A site formed mostly by β-strands poses a particular chemical problem: a binder has to cover a sheet on which greasy, polar and charged side chains lie close together, and make up for the water it displaces. The target here was a DUF3617 family protein from Cohaesibacter, possibly a single domain of it, and the binder was a 114-residue nanobody (VHH). All structures below were computed, and every gain or loss is likewise an estimate rather than a measurement.

Target sequence: MASLLKATLLLFGLMGLMTTSVAAQSESCVQSRTIGNWENPFAGNRSDLTKLEVRAICNDQTVPHIQIKAYTACAPRDCTWGRSIAHRFDDTSFQVSYRTFFAKRTVTVSINGKRMDAQVFDDYHDRRKPDEMRKFVLWKK

Starting nanobody: QVQLVESGGGLVQAEGSLRLSCLVSGDFEDTYALGWYRQAPGKQREFVARIFNFGFTTYADSVRGRFTISKDNSKKTLYLQMGSLQPEDTAVYYCRLYSGREYWGQGTQVTVSS

Co-folded model of the target and the binder:
Amino acid sequence: MASLLKATLLLFGLMGLMTTSVAAQSESCVQSRTIGNWENPFAGNRSDLTKLEVRAICNDQTVPHIQIKAYTACAPRDCTWGRSIAHRFDDTSFQVSYRTFFAKRTVTVSINGKRMDAQVFDDYHDRRKPDEMRKFVLWKK
Amino acid sequence: QVQLVESGGGLVQAEGSLRLSCLVSGDFEDTYALGWYRQAPGKQREFVARIFNFGFTTYADSVRGRFTISKDNSKKTLYLQMGSLQPEDTAVYYCRLYSGREYWGQGTQVTVSS
């Protein structure tokens, strides 16, 4: 019964290959500089942008999708416009839109180091209310 | 097809000013960003300034307050007004358009002497 000894040698070879494959898969997707929470500590007015939460959605073979959740000043705690997939200009600049009750809100961000410059363009559904453009600075936490 | 042609580079003394231009030709989508990047010898290309289709502008920290990006839609021209120039600003400056895909100009040399 010499077949049992040959099977043991094959198991050692296969275990080494399997561990390397798993490690290589996990490293390539996440762009750590842009991912995470970006906060505006100076939000003072209602509906001011207070936080953007940036996530990557990774597929094995495609450019990762960037999702952004927007938070605004609200009582008793921040409101959210929800989470949407962003249009990507490059690794550090994105544009995302939200349909909210009063307006279509378009957020454009440009990241440099730990600073994020953001613009919110408010396209109000009420045609008597003019479009607004508001600027904010957010900081990586 | 999109083409980008930079101009306005040259030699300038420290504390001087220079205006770069980038003529944009061809058709591209309404959602776009135009920008300036620069590359000094032996360094990686770095972001300088960006303007989005609706006029929002952003700057690298090293140029904020000294440089102004603008565009003239009727002339299809992107500008970079550079003030308070220092020797560290010496580089090849590149115009970039992103509109579904990226396009780059050939670059224009800016040299700031002390």

Numbering runs sequentially along each chain and follows no antibody scheme. A script chose the mutations, which were always made in the nanobody. Each round was built on, and compared with, the working design, meaning the best one up to that point.

## Round 1: positions 50 and 52

For R50G/F52N, the model expected binding to fall sharply. In CDR2, Arg50 had formed a salt bridge with target Asp90 and a hydrogen bond to Ser110, while Phe52 lay against target Phe89, Ser93, Thr108 and Ser110. The variant could not be placed reliably on the target. Losing a charge pair and a broad ring together probably left too little to hold it, and the starting design was kept.

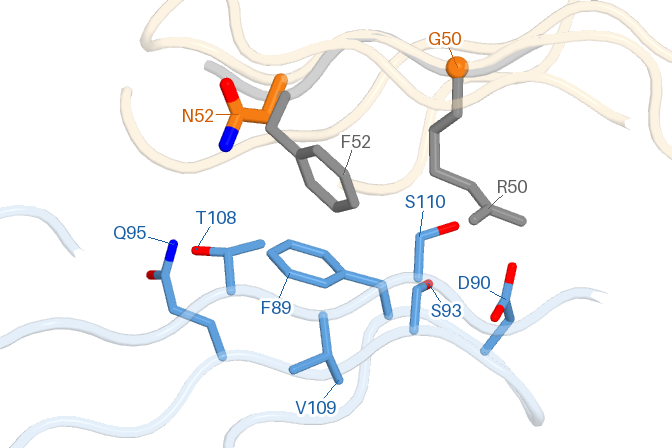
R50G/F52N laid onto the earlier pose near target Phe89, Asp90 and Ser110, with old side chains in gray, new ones in orange and target residues in blue. Here and below, any dashes link polar atoms that lie close in one sampled model; the text goes by what most predictions agree on, which may be fewer bonds.

## Round 2: positions 56 and 58

The predicted binding outlook for F56N/T58I was strongly negative. Phe56 of CDR2 had covered target Thr108, Asp117, Ala118 and Gln119, and nearby Thr58 had hydrogen-bonded to target Ser110. Asparagine offers much less surface than a phenyl ring, and isoleucine has no hydroxyl. Either change could explain why no dependable complex emerged, and neither was kept.

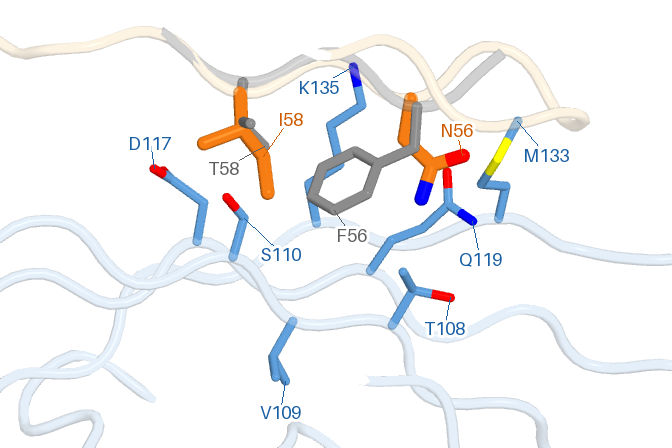
F56N/T58I laid onto the earlier pose beside target Thr108, Ser110, Asp117 and Gln119.

## Round 3: positions 29 and 59

The computed call for E29Q/Y59T was that binding went up. Neither position 29 in CDR1 nor position 59 in CDR2 touched the target consistently, before or after. Elsewhere, an unfavorable approach between framework Arg64 and target Arg115 disappeared, but so did the salt bridge from CDR3 Arg96 to target Asp90 and the contact of Phe52 with target Ser110. These mixed changes did not clearly explain the gain. Both mutations entered the working design.

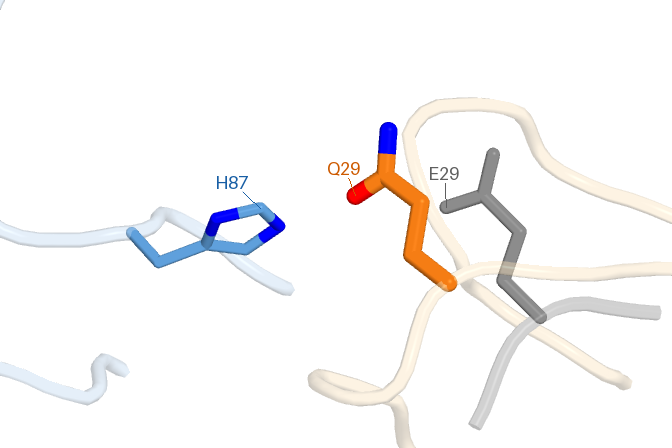
E29Q shown with target His87.

## Round 4: positions 30 and 54

For D30S/F54Y, a large drop in binding was predicted. Position 30 in CDR1 stayed out of steady contact with the target. Phe54 in CDR2 now rested on target Thr106 and Phe121, and tyrosine did the same. The added hydroxyl may have been costly to bury, or Asp30 may have helped shape its loop, but the contacts offered no answer. The pair was discarded.

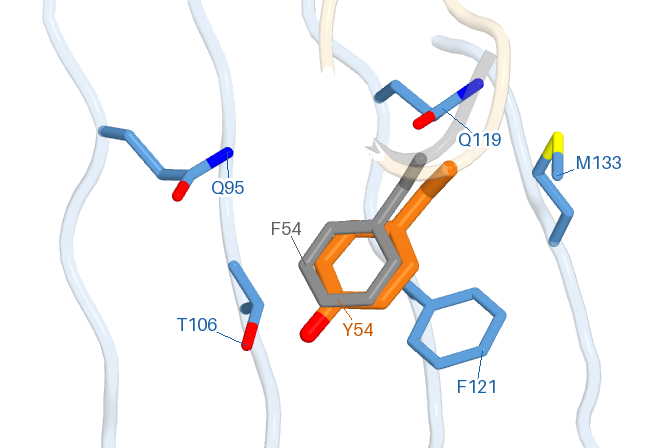
F54Y shown with target Thr106, Gln119, Phe121 and Met133.

## Round 5: positions 33 and 53

The modelled binding outlook for A33L/N53Q was positive. In CDR1, leucine took over alanine's contact with target Phe89, plausibly covering more of the ring. In CDR2, the longer glutamine kept asparagine's hydrogen bond to target Gln95. Around them, Tyr32 came onto target Phe89 and Arg96 regained its salt bridge with Asp90, while Thr31 let go of target His87 and Phe89. Both mutations were carried forward, though their separate shares of the gain were unknown.

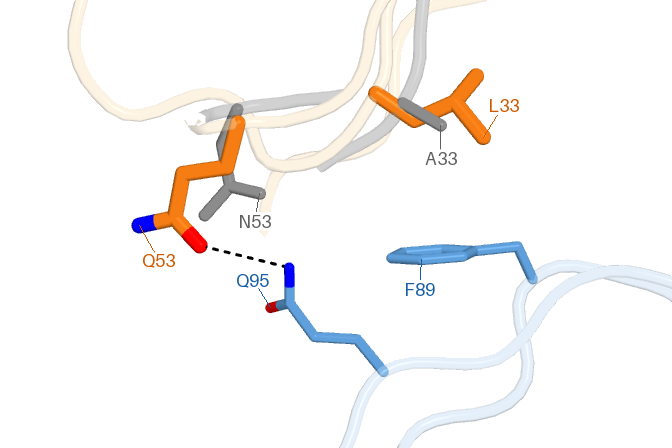
A33L/N53Q shown with target Phe89 and Gln95.

## Round 6: positions 32 and 96

The prediction for Y32L/R96I was that binding went far down. Tyr32 had leaned on target Phe89, and Arg96 had both hydrogen-bonded to that residue's backbone and paired with target Asp90. Isoleucine's side chain can make neither polar interaction, and leucine lacks tyrosine's flat face. The model found no convincing way to seat the variant, so the working design stood.

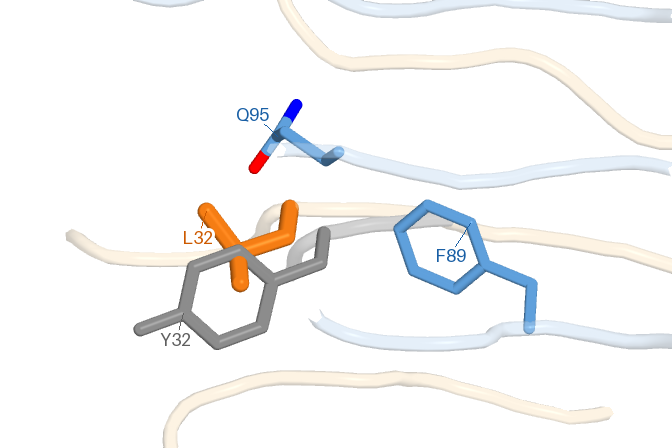
Y32L shown with target Phe89 and Gln95.

## Round 7: positions 50 and 96

For R50L/R96L, the model expected a steep fall in binding. These arginines were the nanobody's salt-bridge partners for target Asp90, and they also donated hydrogen bonds, Arg50 to target Ser110 and Arg96 to the Phe89 backbone. With leucines in their place, the binding arrangement became uncertain. Hydrocarbon bulk was probably a poor substitute beside a carboxylate, which is expensive to cover without a compensating charge. Both arginines stayed.

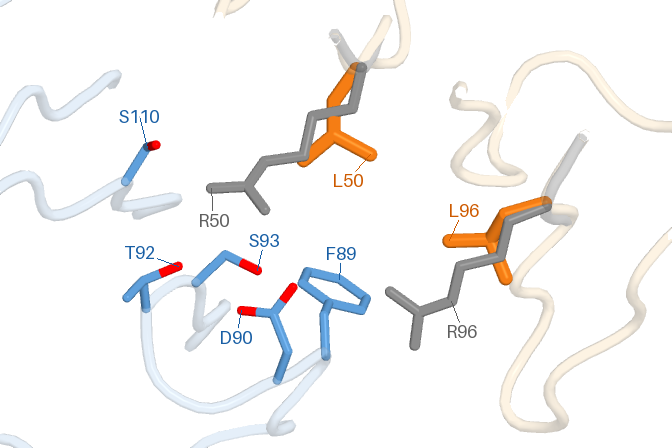
R50L/R96L laid onto the earlier pose near target Phe89, Asp90 and Ser110.

## Round 8: positions 54 and 56

F54V/F56Q had a strongly negative outlook for predicted binding. The CDR2 rings had spread over adjoining target patches, Phe54 on Thr106 and Phe121, and Phe56 on Thr108 and the stretch from Asp117 to Gln119. Valine is nonpolar but short, and glutamine is flexible and polar, so neither was likely to supply the same cover. The variant had no well-defined placement and was dropped.

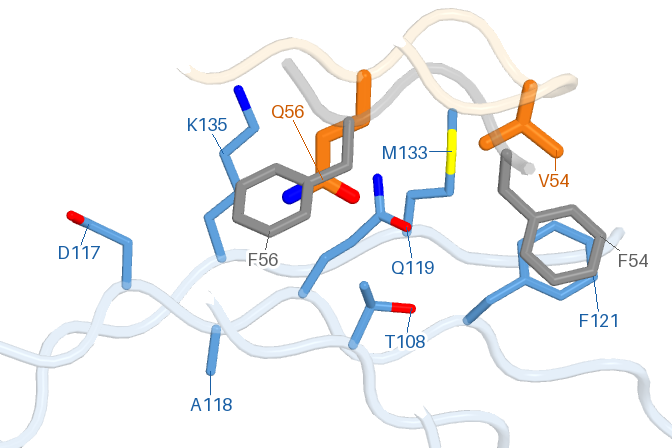
F54V/F56Q laid onto the earlier pose near target Thr108, Asp117, Gln119 and Phe121.

## Round 9: positions 33 and 52

The computed call for L33E/F52Y was much weaker binding. Glu33 still touched target Phe89 and added a hydrogen bond to Ser93, but it brought a negative charge close to target Asp90. Tyr52 kept most of phenylalanine's packing and hydrogen-bonded to target Ser93 and Ser110.

Elsewhere, framework Phe47 reached target Asn112 and Arg64 again approached target Arg115, while Tyr32, Gln53 and Phe54 lost hold of target Phe89, Gln95 and Thr106, respectively. Charge repulsion and lost contacts probably outweighed the new hydrogen bonds. Neither mutation was retained.

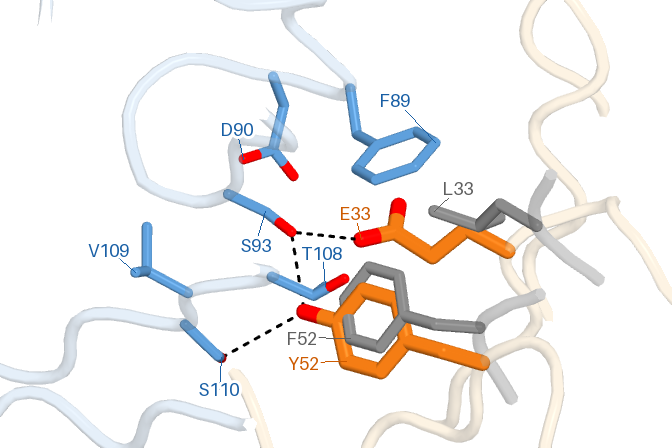
L33E/F52Y shown with target Phe89, Asp90, Ser93 and Ser110.

## Round 10: positions 32 and 54

For Y32M/F54V, binding was expected to fall a long way. The mutations removed the rings facing target Phe89 and Phe121, and the complex could no longer be modelled with confidence. Both replacements were nonpolar, which suggested that greasiness alone was not enough and that size or flatness mattered at one position or both. The working design was unchanged.

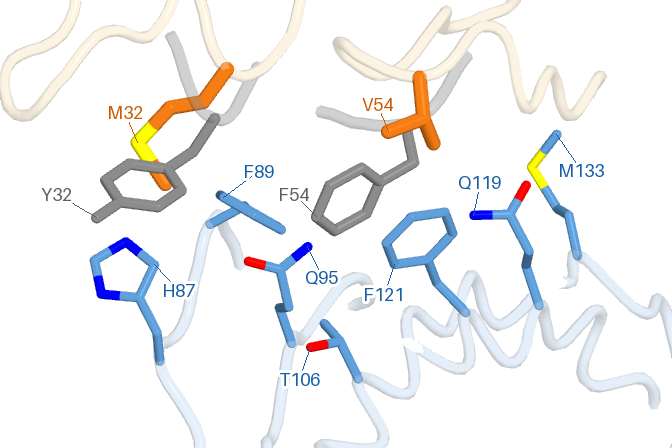
Y32M/F54V shown with target Phe89, Thr106 and Phe121.

## Round 11: positions 56 and 58

The predicted binding outlook for F56P/T58I was very poor. As in round 2, the nanobody gave up its ring over target Thr108 and Asp117 to Gln119, along with its hydroxyl at target Ser110. Proline may also have strained the CDR2 backbone. No trustworthy complex resulted, and the pair was set aside. Since both rounds included T58I, the cost of losing Phe56 could not be separated out.

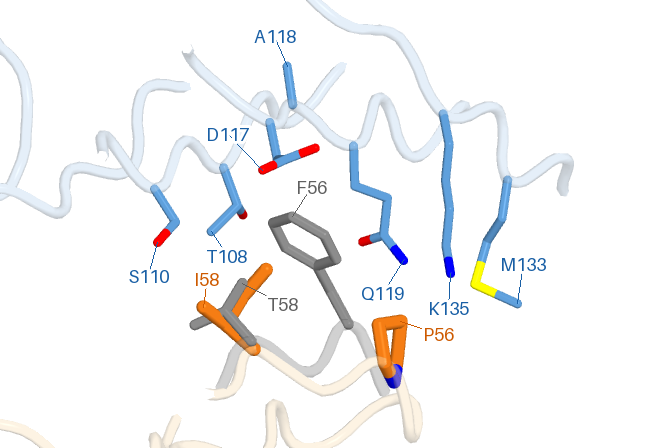
F56P/T58I laid onto the earlier pose beside target Thr108, Ser110, Ala118 and Gln119.

## Round 12: positions 31 and 98

The model's call for T31I/Y98E was stronger binding. Position 31 in CDR1 had no lasting target contact as either residue. In CDR3, Tyr98 had lain against target His87 and Phe89; glutamate kept those contacts and hydrogen-bonded to His87. Its methylenes can rest on a ring while its carboxylate accepts a bond from histidine, which may suit this spot. The backbone of Phe54 also gained a hydrogen bond to target Gln119. Both mutations joined the working design.

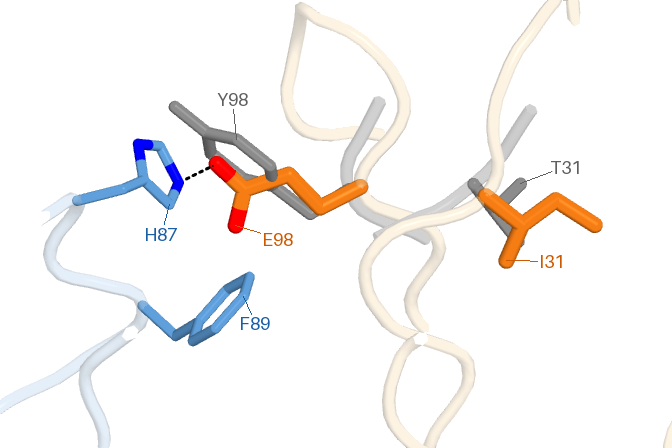
T31I/Y98E shown with target His87 and Phe89.

## Round 13: positions 53 and 98

For Q53N/E98Y, the model expected binding to fall. Both positions returned to their starting residues, yet their contacts held: Asn53 hydrogen-bonded to target Gln95, and Tyr98 touched target His87 and Phe89 and this time bonded to His87 too. That bond alone therefore could not account for any advantage of glutamate. The visible loss was the Phe54 backbone bond to target Gln119, hinting at a small change in how CDR2 sat. Gln53 and Glu98 were kept.

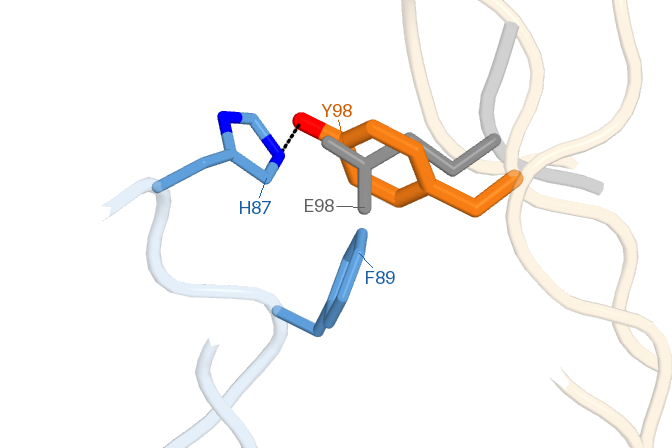
E98Y shown with target His87 and Phe89.

## Round 14: positions 52 and 98

The computed binding outlook for F52I/E98G was sharply negative. Phe52 had spanned target Phe89, Ser93 and Thr108, a reach that branched isoleucine probably could not match. Glycine left no side chain at position 98 to meet target His87 and Phe89. With both of these contacts on Phe89 altered, the model could not settle on a placement, and the variant was rejected.

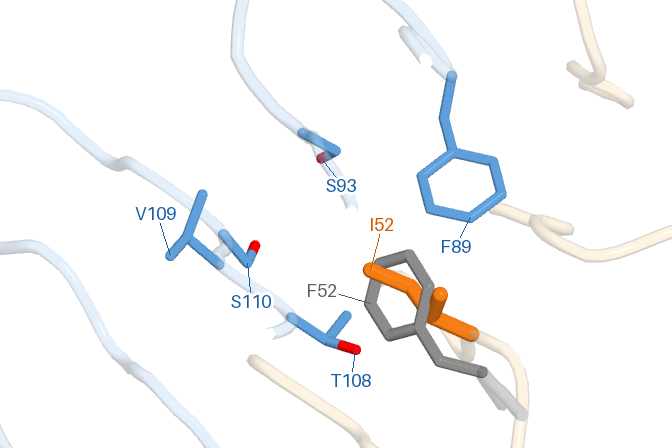
F52I shown with target Phe89, Ser93 and Thr108.

## Round 15: positions 54 and 55

The prediction for F54T/G55Y was far weaker binding. Thr54 hydrogen-bonded to target Gln119 but gave up phenylalanine's contacts with Thr106 and Phe121. Gly55 of CDR2 had only grazed target Gln119, and tyrosine found no stable partner. The nanobody shifted, losing the Tyr32 and Arg96 contacts with target Phe89 and the hydrogen bond from framework Tyr37 to target Asp90. The missing ring, or a loop that needed glycine's flexibility, may have been responsible. Neither mutation was adopted.

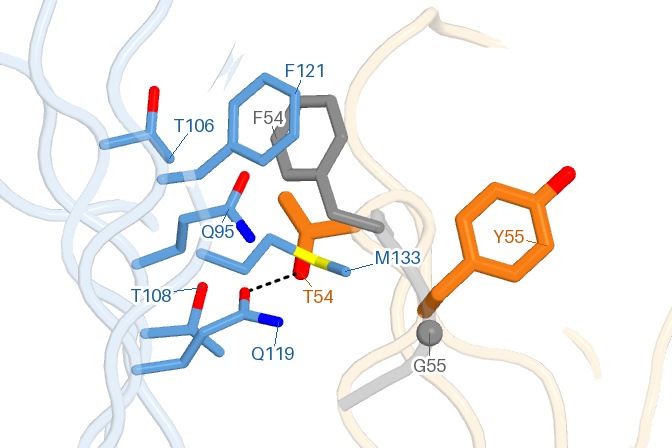
F54T/G55Y shown with target Thr106, Gln119 and Phe121.

## The resulting design

The best design overall came from round 12 and carried E29Q/T31I/A33L/N53Q/Y59T/Y98E. Its predicted binding was far better than that of the start, although the modelled interface was only moderately certain.

Final nanobody: QVQLVESGGGLVQAEGSLRLSCLVSGDFQDIYLLGWYRQAPGKQREFVARIFQFGFTTTADSVRGRFTISKDNSKKTLYLQMGSLQPEDTAVYYCRLESGREYWGQGTQVTVSS

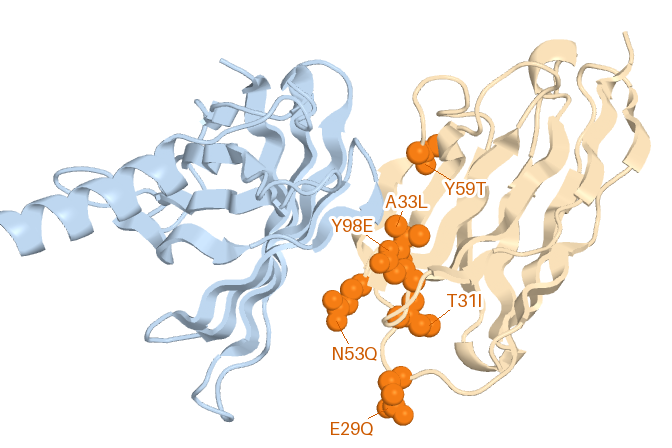
The final complex, with the target in pale blue, the nanobody in pale orange and side chains that differ from the start as orange spheres.

## What this target wants

The predictions favored a close wrap around target Phe89, with rings at nanobody positions 32 and 52 and nonpolar leucine at 33. They also favored phenylalanine at 54, against target Thr106 and Phe121, and at 56, over Thr108, Val109 and Asp117 to Gln119.

The preferred polar network placed Arg50 and Tyr37 at target Asp90, Arg96 at the Phe89 backbone and the Thr58 hydroxyl at Ser110. The Arg96 salt bridge came and went and was absent from the final model. Gln53 at target Gln95 and Glu98 at His87 were together preferred to asparagine and tyrosine, and framework Asp61 added a hydrogen bond to target Asn112.

The predictions argued against shrinking the aromatic residues, adding hydroxyls to the rings at 52 and 54, stripping the charge from Arg50 and Arg96, and placing an acid beside target Asp90. Because mutations were always tested in pairs, each of these preferences remains an inference.